Mutating a nanobody against a DUF86 domain-containing protein

A tyrosine on one helix of the target, a DUF86 domain-containing protein from Lunatimonas, meets two side chains from the CDR3 loop of a 119-residue nanobody. Around it lies a site made of helices, loops and a short strand. All structures and binding effects described here are computed, and none has been measured.

The target sequence is: MKKFNDRESLAAVSALLVAVQRSIQYVRENSMEDFFQNEMLREAIFYQLFVISEKIGSVDRFFLDRYDYPWYQLTSFRKLMFNEKFDIRLEAVWQMIEKDFPNLEKTLLLMKSKEFPNRVS

The starting nanobody is: EVQLLESGGGLVQPGGSLRLSCAASGRTVSDYSMAWFRQAPGKERELVSEILRGIPLGYADSVKGRFTISRDNSKNTLYLQMNSLKPEDTAVYYCNAARYPNKRIHHYWGQGTLVTVSS

Numbering runs sequentially along each chain and follows no antibody scheme. The target tyrosine is Y72, and its partners are the binder's Y100 and I105. CDR2 supplies most of the other contacts, lying against the target's helices and pairing backbone to backbone with target D87 and R89. Each mutant changes one residue of the best design so far and is compared with that design.

The first mutation is Y100->F in CDR3, where the tyrosine rests against target Y72. The predicted effect is strongly negative, and the starting design stays. The mutant cannot be placed on the target with confidence, so there are no new contacts to interpret. Only a hydroxyl has been removed, which suggests that this group matters, although the contact with Y72 does not explain why.

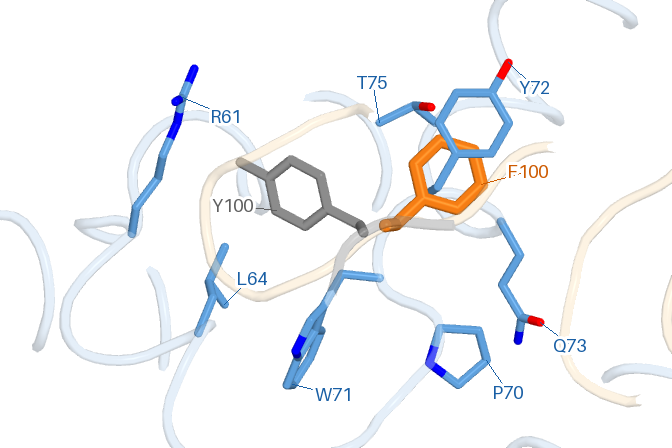
Y100->F laid onto the earlier design's pose near target W71 and Y72, with the old side chain gray, the new one orange and target residues blue. In every panel, a dashed line is a polar contact in that particular model; the text goes by what most predictions agree on, which may be fewer bonds.

In CDR2, L52->F replaces a leucine that lies against target Q73 and M96. This mutation is predicted to improve binding and is carried forward. The phenylalanine keeps both neighbors and also reaches target D100. Binder S33 settles against target Q73, while binder P56 loses its packing against target R89. A broad, flat ring probably covers this stretch of helical surface more fully than leucine can.

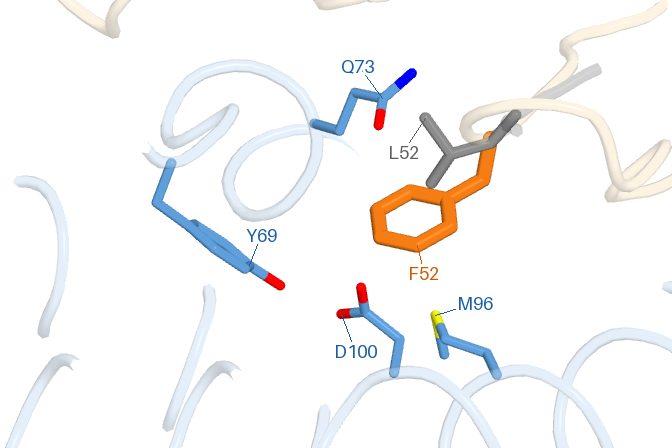
L52->F with target Y69, Q73, M96 and D100.

Next door, R53->F changes an arginine that leans on target P70, makes a backbone hydrogen bond to Q73 and forms a salt bridge with D100. The mutant scores below the best design so far and is dropped. Its ring touches target Y69, P70 and D100, but the salt bridge and backbone bond are gone, as is a hydrogen bond from binder E50 to target S76. Extra nonpolar contact seems a poor exchange for a positive charge beside an aspartate.

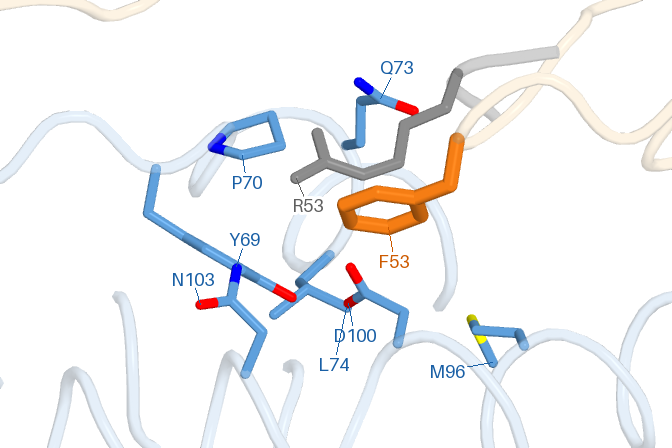
R53->F with target Y69, P70, Q73 and D100.

Y32->W enlarges a CDR1 residue that only grazes target Q73. Predicted binding is essentially unchanged, so the tyrosine stays. The tryptophan makes a backbone hydrogen bond to Q73, while binder R99 comes near the like-charged target R61. These changes may offset each other, or the side chain may simply be too peripheral to count.

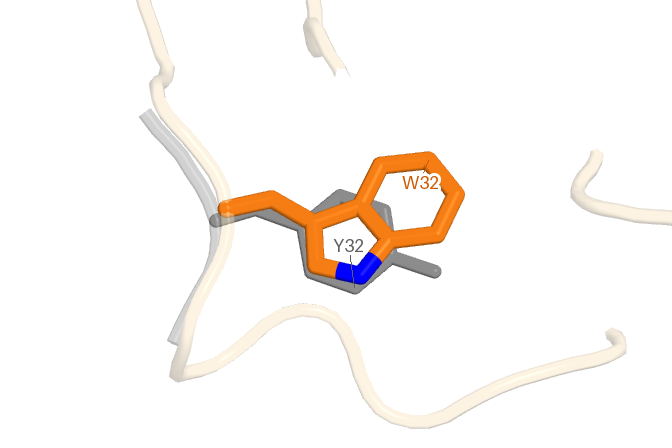
Y32->W, with no target residue close enough to be drawn.

Back in CDR3, I105->P alters an isoleucine that in the current model makes only light contact with target Y72. The predicted effect is positive, and the proline joins F52 in the best design so far. It sits against the Y72 ring, and binder H107 gains a hydrogen bond to the same tyrosine. Proline often stacks well on aromatic rings and also restricts the backbone, so it may both supply a contact and hold the loop in a useful shape.

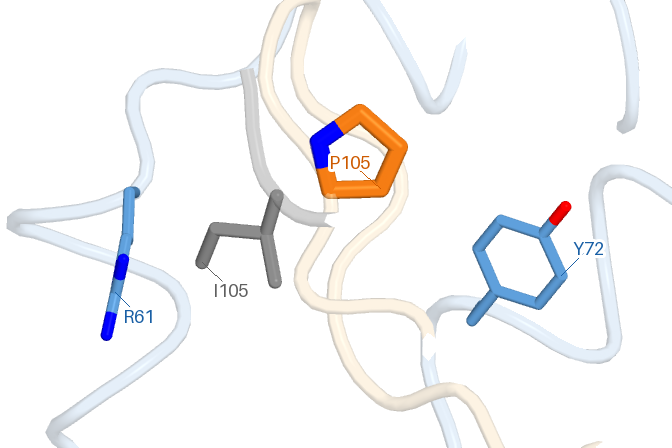
I105->P with target R61 and Y72.

The mutation I55->M concerns a CDR2 side chain nestled against target A92 and Q95. It is predicted to weaken binding and is not kept. Methionine touches the same two residues, but binder S33 and E50 both lose their contacts with target Q73. A flexible chain may brace the loop less well than a branched one, though the local contacts reveal no difference.

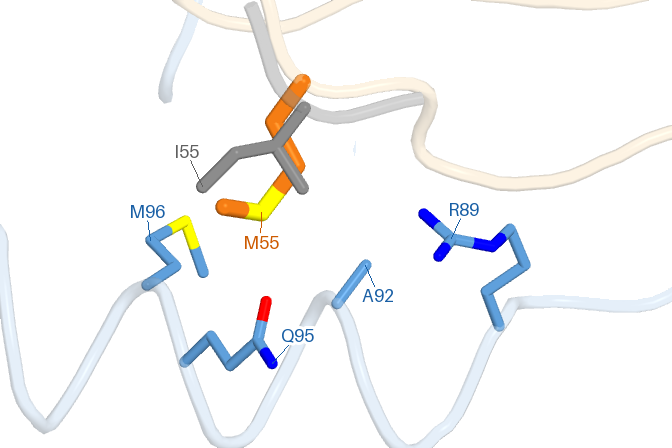
I55->M with target A92, Q95 and M96.

G58->M adds a side chain in CDR2 where glycine just brushes target F86, D87, I88 and R89. This mutant scores far below the best design so far, and the glycine stays. The methionine does find target L80 and F86, and binder E50 gains a salt bridge with target K79, so the contacts alone would suggest a gain. However, position 58 lies between binder L57 and Y59, whose backbones pair with the target. A bulky residue here may strain that pairing or disfavor a backbone shape that glycine adopts easily.

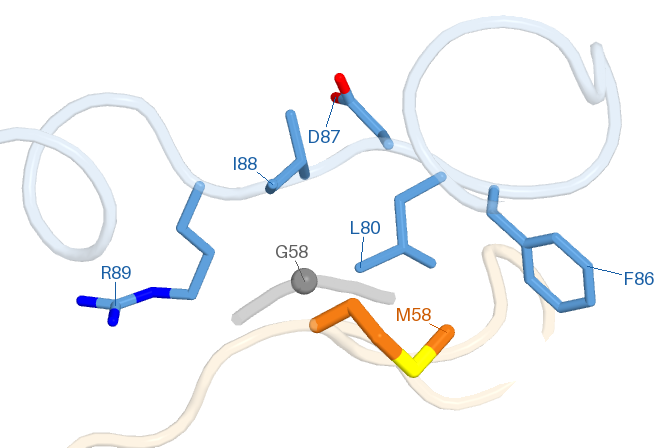
G58->M with target L80, F86, D87, I88 and R89.

R53->H returns to the binder arginine that contacts target P70 and pairs with D100. The substitution is expected to reduce affinity and is set aside. Histidine hardly reaches either residue, and hydrogen bonds from binder E50 to target S76 and from binder Y100 to target D65 disappear. Being shorter and mostly uncharged at neutral pH, histidine is probably unable to replace the salt bridge.

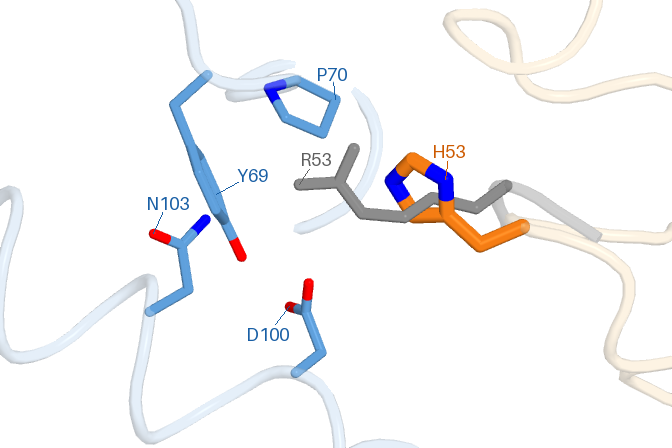
R53->H with target P70 and D100.

H106->E puts an acid in CDR3, in place of a histidine at the fringe of target R61. The predicted effect is negative, so the histidine remains. Despite the nearby arginine, the glutamate finds no lasting partner. The loop also loses three interactions: binder Y100 with target D65, P101 with target I56, and H107 with target Y72. H106 may therefore help mainly by organizing CDR3.

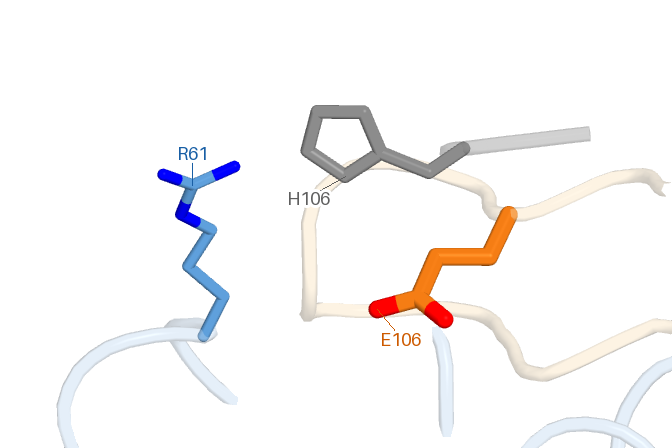
H106->E with target R61.

I51->S shrinks a CDR2 residue that has only a glancing contact with target Q73. It is predicted to impair binding and is discarded. The serine makes no consistent contact with the target. Although binder Y32 and L57 each gain an interaction, S33 and E50 lose hydrogen bonds to target Q73, and A98 leaves target Y72. Position 51 usually faces the nanobody's core, so the isoleucine probably supports the residues that do the binding.

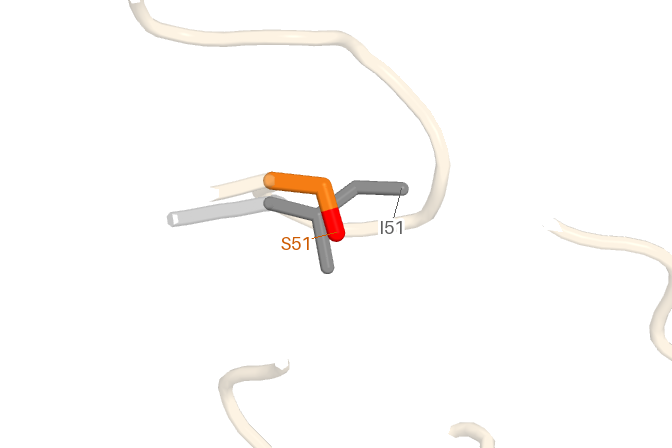
I51->S, with no target residue near enough to be shown.

In CDR1, D31->T replaces an aspartate that lies against target D68, placing two negative charges close together. This mutant scores above the best design so far and takes its place. Threonine keeps the contact with D68 and adds one with target Y69. The likely benefit is relief of charge repulsion, together with a little more packing.

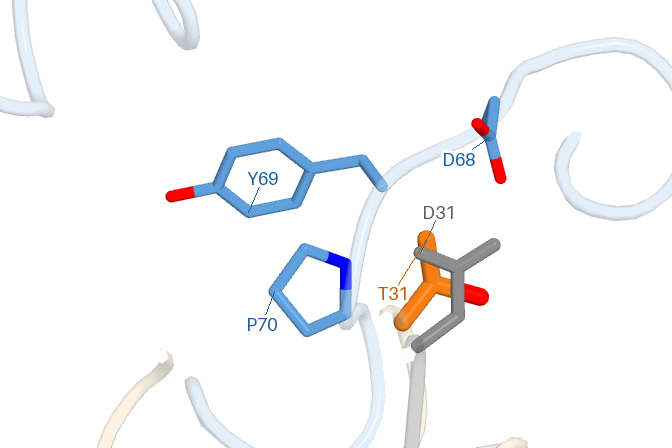
D31->T with target D68, Y69 and P70.

F52->L restores the original residue where the binder's phenylalanine spans target Q73, M96 and D100. The reversal is predicted to weaken binding greatly, and F52 is retained. Leucine still touches Q73 and M96 but falls short of D100, and binder E50 loses its hydrogen bond to Q73. This agrees with the earlier comparison and suggests that the ring's reach still matters alongside T31 and P105.

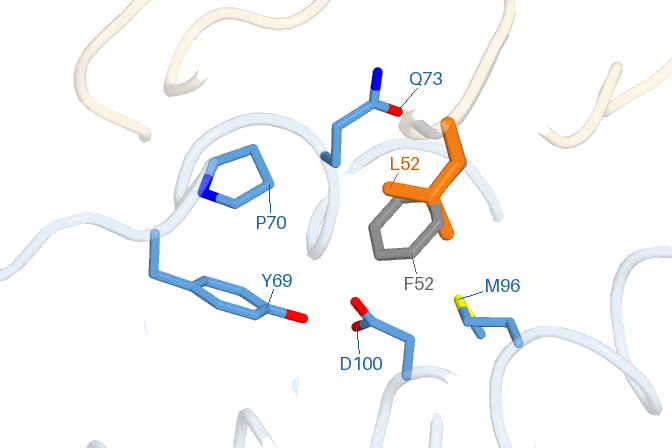
F52->L with target P70, Q73, M96 and D100.

With R53->L, an aliphatic side chain takes over from the arginine that lies along target P70 and bridges to D100. The mutant scores below the best design so far and is not adopted. Leucine touches both residues, and nothing else at the interface changes appreciably. That makes the missing salt bridge the most likely cause.

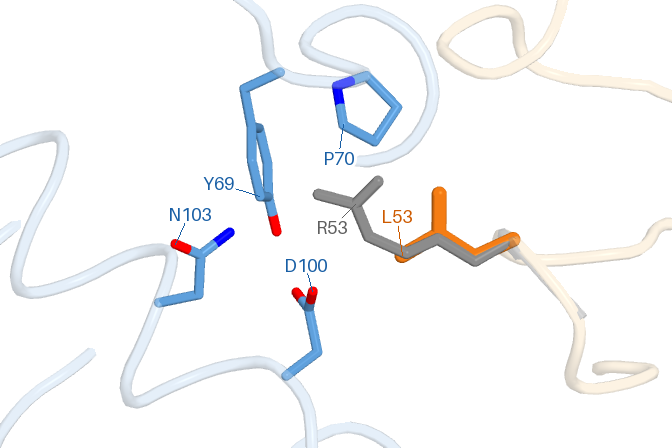
R53->L with target P70 and D100.

R53->F is now tried in the design carrying T31 and P105, where the arginine still meets target P70 and D100. This time the predicted effect is strongly negative, and arginine again stays. The ring contacts target Y69, P70 and D100 as before, while binder F52 loses touch with D100. Every replacement at position 53 gives up the salt bridge, which points to charge as the feature they lack.

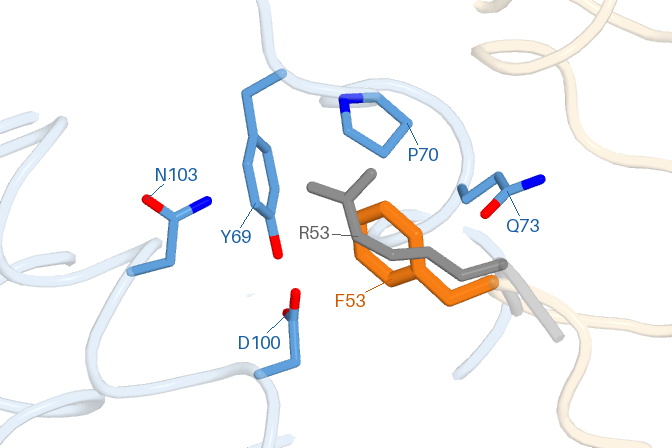
R53->F in the updated design, with target Y69, P70 and D100.

F52->Q puts a polar side chain in place of the ring covering target Q73, M96 and D100. It is expected to reduce affinity sharply and is rejected. Glutamine stays against Q73 and forms a hydrogen bond to target S76, but it leaves M96 and D100. The whole binder shifts, with T31 losing target D68 and S33 losing target Y72 and Q73. One new hydrogen bond apparently cannot replace the broad packing that seats the loop.

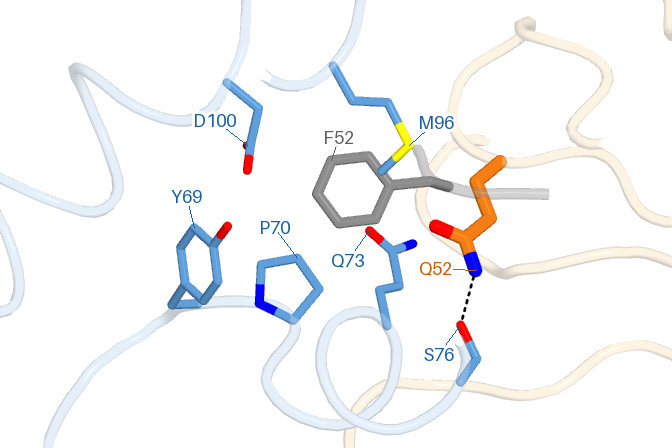
F52->Q with target Q73, S76, M96 and D100.

P101->E changes a CDR3 proline that is in contact with target I56, L64, W71 and Y72. The mutation is predicted to strengthen binding and is kept. The glutamate only skims target R61. Binder I55 gains contact with target M96, while S33 loses its packing with target Y72 and its hydrogen bond to Q73. These contacts do not readily explain the gain. Attraction to R61 or a freer loop backbone might contribute, but no stable salt bridge appears.

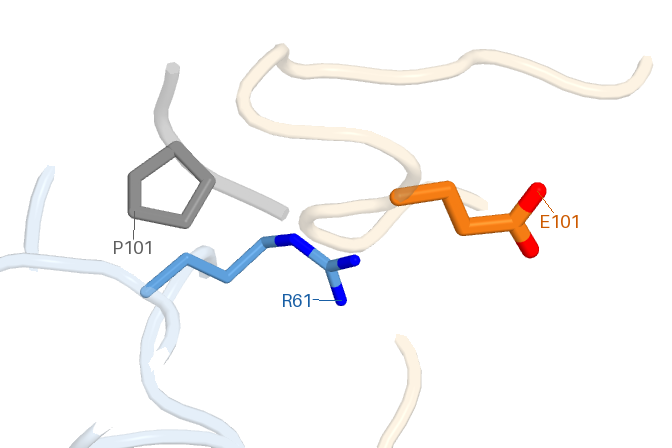
P101->E with target R61, the old binder laid onto the new pose.

The best design overall combines D31->T, L52->F, P101->E and I105->P. It scores far above the starting nanobody, and its interface is predicted with confidence.

Its sequence is: EVQLLESGGGLVQPGGSLRLSCAASGRTVSTYSMAWFRQAPGKERELVSEIFRGIPLGYADSVKGRFTISRDNSKNTLYLQMNSLKPEDTAVYYCNAARYENKRPHHYWGQGTLVTVSS

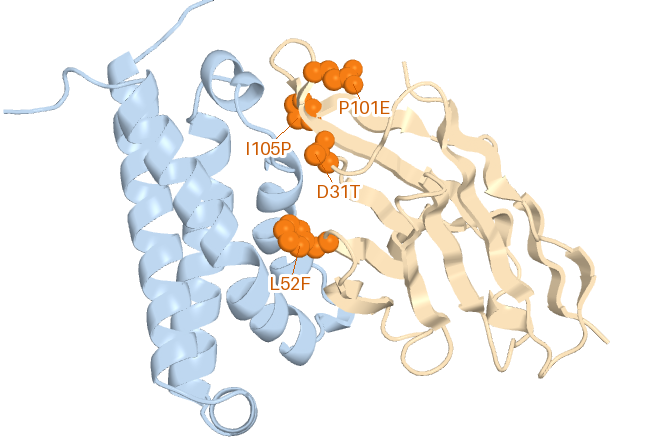
The final complex, with the target pale blue, the binder pale orange and the side chains that differ from the start as orange spheres.

Against this target, the predictions favor a binder whose CDR3 surrounds target Y72. Proline suits binder position 105, with A98 and H107 alongside it. Position 100 calls for tyrosine, hydroxyl included, which in the final model touches target R61, L64, W71 and Y72. Glutamate is favored over proline at 101, for uncertain reasons, but not over histidine at 106.

In CDR2, the predictions favor an aromatic ring at 52 over target P70, Q73, M96 and D100, and an arginine at 53 to pair with D100. They prefer isoleucine at 51 and 55, and glycine at 58, amid the backbone pairing with target D87 and R89. In CDR1, a small neutral residue suits position 31, near target D68 and Y69. The changes to avoid are an acid beside target D68, a smaller or polar residue at 52, loss of the charge at 53 and bulk at 58, even where they appear to add a contact.